The target is a TIGR00725 family protein, with this sequence: MKLKIGVMGSANKKQSSHYSEIAYRLGSAIARHDCITITGACPGLPLAAANGAKDEGGLVVGISPALSLWEHINKYHSPAEHHDILIFTGSGLMGREVVNIRSSDIVIVVGGRSGTLGEFSIAYDEGKLIGALLGTDGITSEISNLVTLIKKRTGAKIIYDNDPDNLVERLIHYYGKKHHRRPSCFHEEG

The binder starts from this sequence: GLYIVYIKLPNGKYEKVFEAFDDDIKDFISVEIIVPLSNSDKPKKFNLTIDFFKDGSIDLDLRR

In silico complex, binder last:
């Protein structure tokens, strides 16, 4: 079974080429490690990661808040490129974040502002294995400080790295040894 | 909620291949689709199993 890695980050269409290149390398690294890339089907750094994953021949799945492809493009102004599969939930923006995070085995945050902070908060409270890709500015650069302020144990594990390939490798290694978070309905004991 | 799945065809267009409403999900719904996976005009075809769970999570299992 291939691991699913959710990439959450700035959906700002205007990103520096430097941060876009780092996100692209992240997507490439996910695909090179034989993992599925999950995005929110949004522009910005997640789209750059989708591009990098596709260039490495990986499977890229987008989970959209829209009801349809038309609404995705025309109401949400969201991209369709670099995704093999688009799944429309009709959930709205915040509802899609829950689906995205619950569908991911590992969540990686990249740069970002308030939206990315919200996604981090959900992943943290869900006890996910989280990668924080440093050197991407934004809220991601403050996550260690935020965790200190939160002072709440949720079972989440956060790995910090500024190298996309090393981050992915460390996350996969940790997942295989220590961190098994699966949907409750997926357990065999039932 | 609902789930509508589109796949990207080799010609670049998306095709709807599945839909379900979440009130139809008792435990989970499973669908198997054939996905063209490659960045070339002659993509390899893979079997993808998608499971939609009542808690909102989606599982993806890709096989040749």
């Amino acid at each position: 079974m291939k691991l699913k890695i959710g990439v959450m980050g700035s959906a700002n269409k205007k990103q520096s080429s430097h941060y876009s290149e780092i996100a692209y390398r992240l997507g490439s690294a996910i695909a090179r490690h034989d993992c599925i890339t999950i995005t929110g089907a949004c522009p910005g750094l997640p789209l750059a990661a989708a591009n990098g994953a596709k260039d490495e021949g990986g499977l890229v799945v987008g989970i959209s808040p829209a009801l349809s492809l038309w609404e995705h493009i025309n109401k949400y102004h969201s991209p369709a490129e670099h995704h093999d599969i688009l799944i429309f939930t009709g959930s709205g923006l915040m509802g899609r974040e829950v689906v995205n995070i619950r569908s991911s085995d590992i969540v990686i945050v990249v740069g970002g502002r308030s939206g990315t902070l919200g996604e981090f908060s959900i992943a943290y409270d869900e006890g996910k294995l989280i990668g924080a890709l440093l050197g991407t500015d934004g809220i991601t650069s403050e996550i260690s400080n935020l965790v200190t302020l939160i002072k709440k144990r949720t079972g989440a594990k956060i790995i910090y790295d500024n190298d996309p390939d090393n981050l992915v490798e460390r996350l996969i290694h940790y997942y295989g040894k220590k961190h098994h978070r699966r949907p409750s309905c997926f357990h065999e004991e039932g | 909620g609902l789930y509508i799945v589109y796949i990207k065809l080799p010609n670049g267009k998306y095709e709807k291949v599945f839909e379900a409403f979440d009130d139809d999900i008792k435990d989970f719904i499973s669908v198997e689709i054939i996905v063209p996976l490659s960045n070339s005009d002659k993509p390899k075809k893979f079997n993808l199993t998608i499971d939609f769970f009542k808690d909102g999570s989606i599982d993806l299992d890709l096989r040749r």

All structures and outcomes here are computed predictions, and none has been confirmed by experiment.

The first candidate makes I4L, D27I and V35F in the binder. I4, in the first strand, pairs its backbone with target F88 and packs against it. V35 grazes target L59 and I85, and loop residue D27 has no lasting contact. Does predicted binding go down?

Yes, it does, so the starting design remains the running best. L4 keeps the same contacts, while F35 lies against target G57 and G58. Binder L37 leaves target L59, and binder L60 leaves target I36 and I38. The bulky ring may disturb that packing, though the substitutions cannot be judged separately.

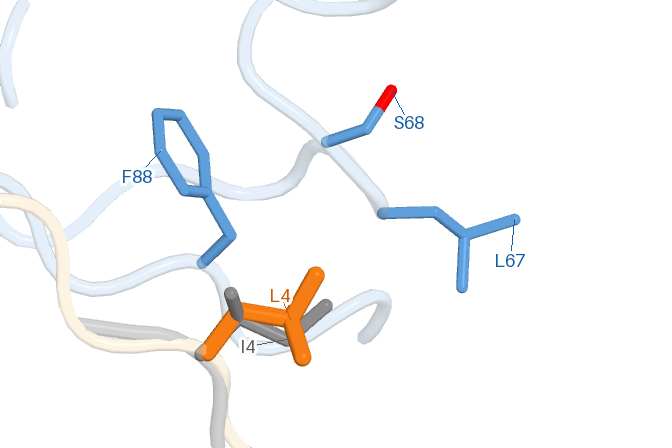
I4L beside target L67, S68 and F88, with the old side chain gray, the new one orange and target residues blue. The close-ups each come from a single predicted structure, whose polar contacts are dashed; the text counts only contacts that most of the models share.

Next come Y14W, K45P and L60F. Y14, in the second strand, hydrogen-bonds to the backbone of target A80 and H83 and rests on A80 and L86. L60, in the fifth strand, packs against target K4, I36, I38 and V61, while K45 has no steady partner. Is this set favourable or unfavourable?

It is predicted to be favourable, and all three carry forward. W14 gives up the hydrogen bonds but spreads over target L69, A80 and H83 through L86. F60 trades target I36 and I38 for I87. Binder S40 gains a backbone hydrogen bond to target G57, and binder D41 a salt bridge to target K2. Larger rings may cover the nonpolar surface better, but no single substitution can claim the gain.

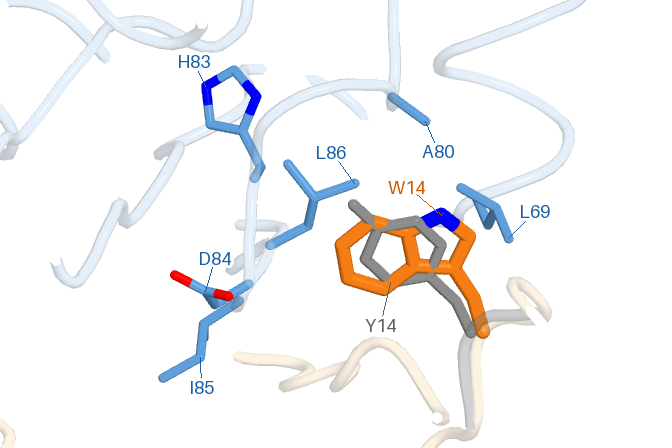
Y14W with target L69, A80 and H83 through L86.

W14F alone shrinks the ring that covers that broad patch. Does it make a stronger binder, a weaker binder or no change?

The prediction is essentially no change, and W14 stays. F14 touches only target A80, H83 and L86, which suggests that tryptophan's extra reach is dispensable.

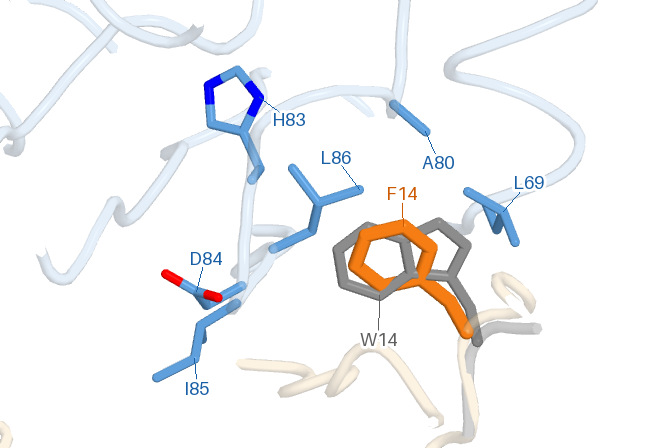
W14F with target L69, A80 and H83 through L86.

V5A trims a first-strand valine that only brushes target I85, L86 and I87. Is binding expected to fall?

Yes, and sharply, so V5 is kept. A5 still brushes L86 and I87, but the binder's S40 and D41 lose their bonds to the target. Valine favours strand structure more than alanine does, so it may support the binding edge in a way its light contacts conceal.

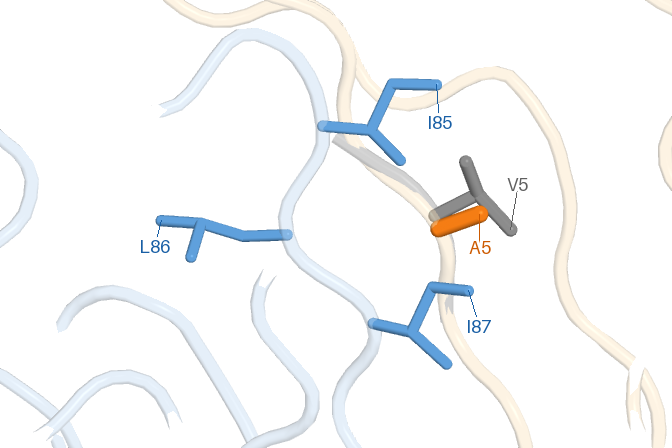
V5A beside target I85, L86 and I87.

Another candidate combines L37H, F60L and L62F. Binder L37, in the third strand, grazes target D84. F60 sits on target K4, V61 and I87, and L62 on target K2. Do these help or hurt?

They hurt predicted binding and are dropped. H37 only skims target G57, L60 exchanges target I87 for I36, and F62 adds target L59. The S40 and D41 bonds vanish again. Losing the ring at 60 is one plausible cost among several.

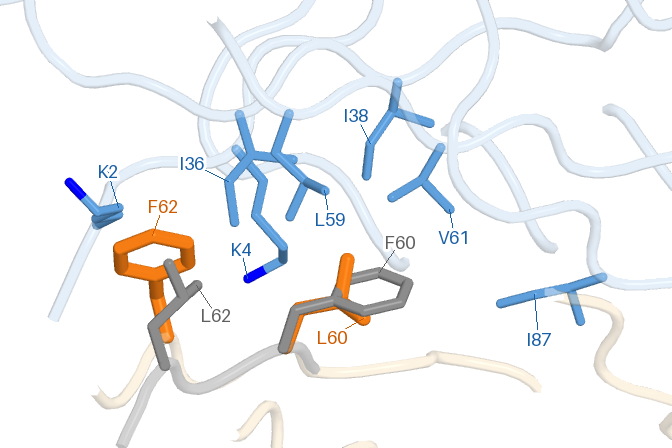
F60L and L62F with target K2, K4, I36, I38, L59, V61 and I87.

Now take L2I, S38G and S40A. Binder L2 lightly touches target L67, F88 and T89. In a binder loop, S38 has no regular contact, while S40 lies on target G57 and bonds to its backbone. Stronger, weaker or unchanged?

Modelled binding is stronger, and this becomes the running best. I2 packs on target T89 and pairs with its backbone, binder L37 settles on target L59 and D84, and F60 reaches target I38. G38 and A40 make no steady contact, and the D41 salt bridge goes, so those loop bonds appear expendable. Longer strand pairing may contribute, though it is not tested alone.

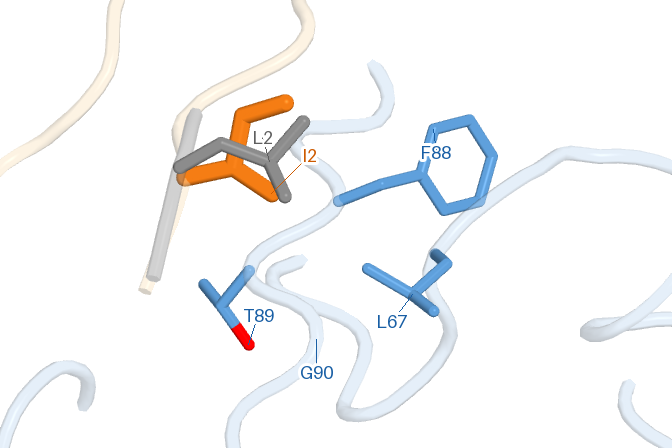
L2I near target L67, F88, T89 and G90.

L37I, F53L and D55E are all conservative substitutions. L37 rests on target L59 and D84, F53 has no stable contact, and the backbone of loop residue D55 bonds to target R102. Does the predicted affinity drop?

Yes, by a wide margin, and the running best stands. I37 keeps L59 but loses D84, L53 stays out of contact, and E55 retains the bond. Such small contact changes do not explain so large a loss.

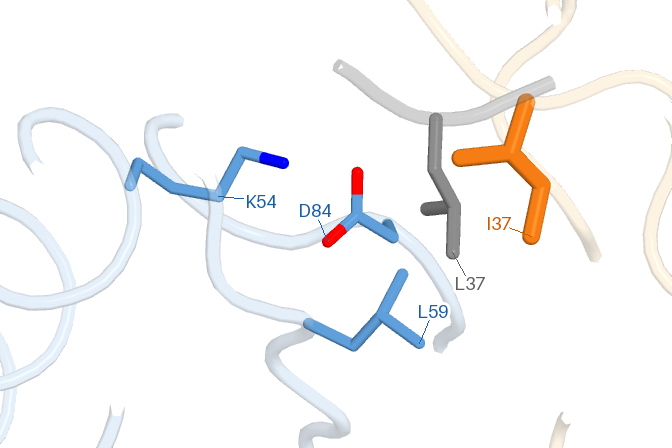
L37I with target K54, L59 and D84.

Consider G1A, F60A and D61E. Binder G1 grazes target T89, F60 covers target K4, I38, V61 and I87, and D61 leans on target M1. Is the combination favourable?

It is computed to be very unfavourable and is discarded. A60 merely brushes target K4 and I36, E61 hardly reaches M1, and A1 loses touch. Replacing a ring with a methyl probably leaves a hydrophobic patch unfilled, although the other substitutions may share the blame.

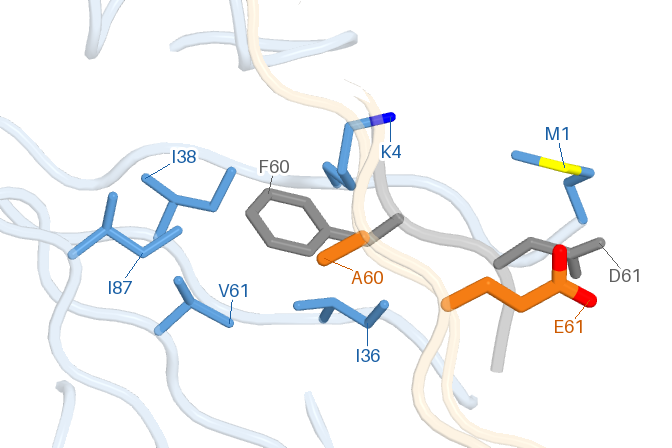
F60A and D61E with target M1, K4, I36, I38, V61 and I87.

I4V shortens the binder residue that pairs with and packs against target F88. Where does it belong: stronger, weaker or no change?

It belongs under no predicted change, and I4 remains. V4 preserves both interactions, so either beta-branched side chain seems sufficient.

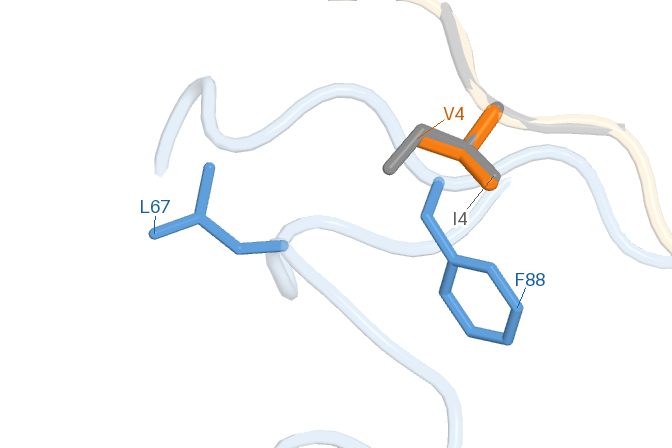
I4V beside target L67 and F88.

I7L alters a first-strand residue that has only glancing contact with target D84 and I85. Does binding weaken in the model?

No, it strengthens, and L7 joins the running best. It packs against target I85, as binder L48 now does too. That L48 contact also appears in unsuccessful candidates, so the likelier reason is that leucine, branching farther from the backbone, fits I85 better.

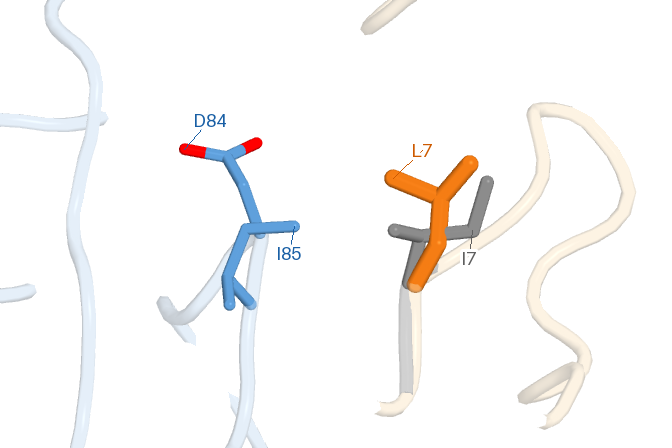
I7L beside target D84 and I85.

L7R, L37Q and D61N follow. In the binder, L7 rests on target I85, L37 on target L59 and D61 on target M1. Favourable or unfavourable?

The prediction is unfavourable, and none is retained. Q37 hydrogen-bonds to target D84 and the backbone of G58, but R7 only skims D84 and I85, and N61 has no lasting contact. The new polar bonds apparently fail to repay the lost packing.

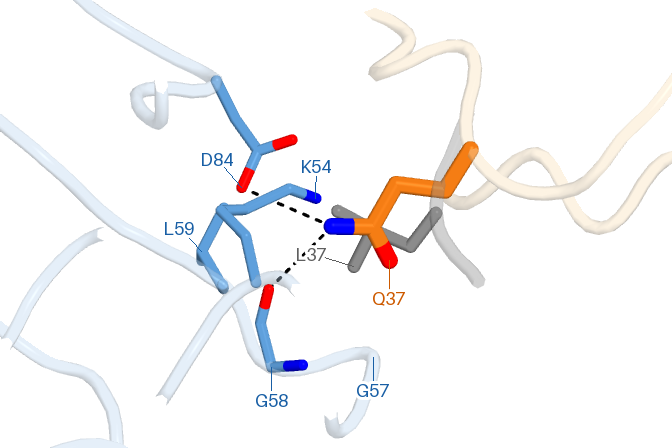
L37Q with target K54, G57, G58, L59 and D84.

Then there are L48A, D55S and D59F. L48, in the fourth strand, packs on target L59 and I85. Binder D55 bonds through its backbone to target R102, and D59 forms a salt bridge with target K4. Is the result stronger, weaker or the same?

Predicted binding is much weaker, so the running best is unchanged. S55 keeps the backbone bond, but A48 loses contact and F59 only grazes K4. Removing both hydrophobic packing and a charge pair could account for it.

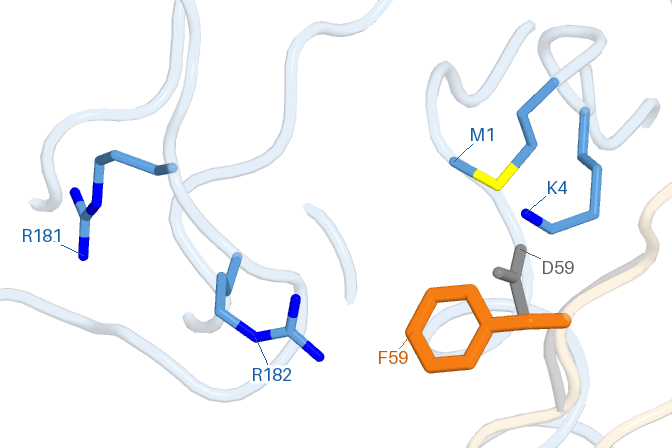
D59F with target M1, K4, R181 and R182.

I4W, L37F and I58P alter residues that pack on target F88, on L59, and on I87 and V99, respectively. The backbone of I58, in the fifth strand, also bonds to target S103. Does expected binding decline?

Yes, steeply, and the set is rejected. The binder has no reliable predicted placement, so new contacts cannot be read. Proline lacks a backbone NH and may disrupt the strand, while the large rings may crowd the interface.

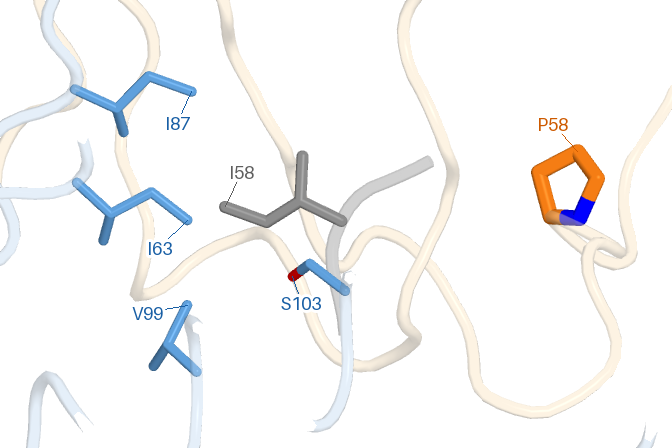
I58P, overlaid on the earlier design's pose, with target I63, I87, V99 and S103.

A20I enlarges a second-strand residue with no steady target contact. Is that good or bad for binding?

Neither: it looks neutral in the prediction, and A20 stays. I20 also remains clear of the target, which probably explains the result, although binder F52 loses contact with target I87.

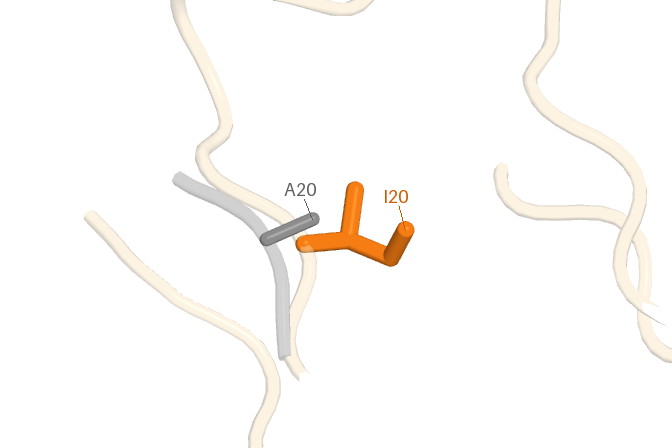
A20I, with no target residue close enough to be drawn.

Take I33D, F52G and F60W together. Binder I33 grazes target I85, F52 packs on target I87, and F60 covers target K4, I38, V61 and I87. Would you call this stronger, weaker or unchanged?

It is predicted to be far weaker and is set aside. No trustworthy bound arrangement emerges. A charge near nonpolar I85, a flexible glycine in a strand and a bulkier ring at 60 could each contribute.

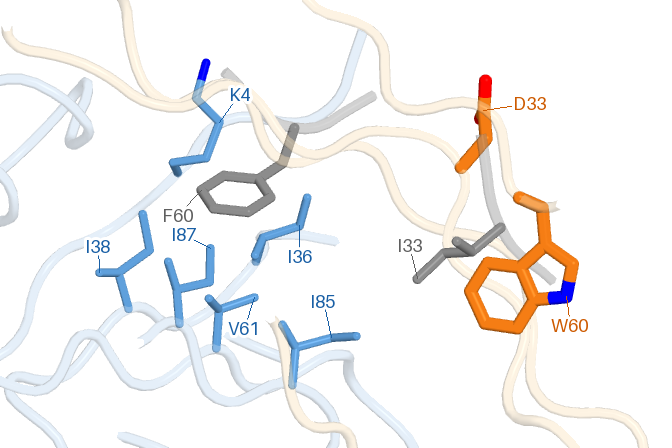
F60W and I33D, overlaid on the earlier design's pose, with target K4, I36, I38, V61, I85 and I87.

The best design overall is the candidate that introduced I7L, and it also carries L2I, Y14W, S38G, S40A, K45P and L60F. It has a confidently modelled interface and is predicted to bind far better than the start.

Its sequence is: GIYIVYLKLPNGKWEKVFEAFDDDIKDFISVEIIVPLGNADKPKPFNLTIDFFKDGSIDFDLRR

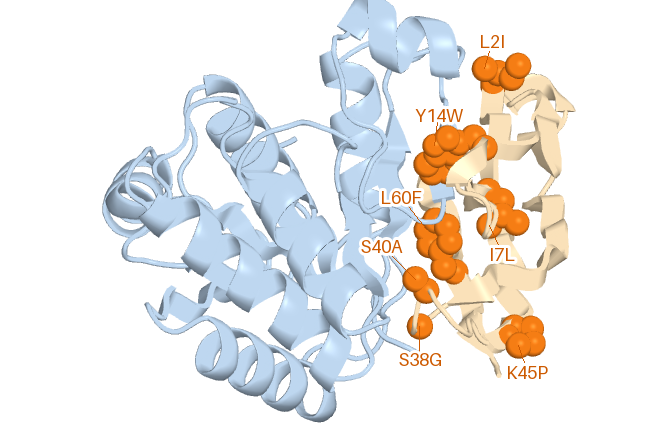
The whole final complex, with the target pale blue, the binder pale orange and side chains that differ from the start as orange spheres.

For this target, the predictions favour a binder strand whose positions 4, 6 and 8 pair with the backbone of target F88, L86 and D84. Single substitutions support isoleucine or valine at 4, valine over alanine at 5, leucine over isoleucine at 7, and either tryptophan or phenylalanine at 14.

Evidence from combined substitutions is less certain. It favours leucines at binder 37 and 48 against target L59, with L48 also on I85, and nonpolar I58, F52 and F60 around target I87. It also favours keeping binder D59 opposite target K4. The predictions argue against trimming these hydrophobic side chains, swapping them for polar ones, adding bulk at several at once, or putting proline or glycine into the contacting strands.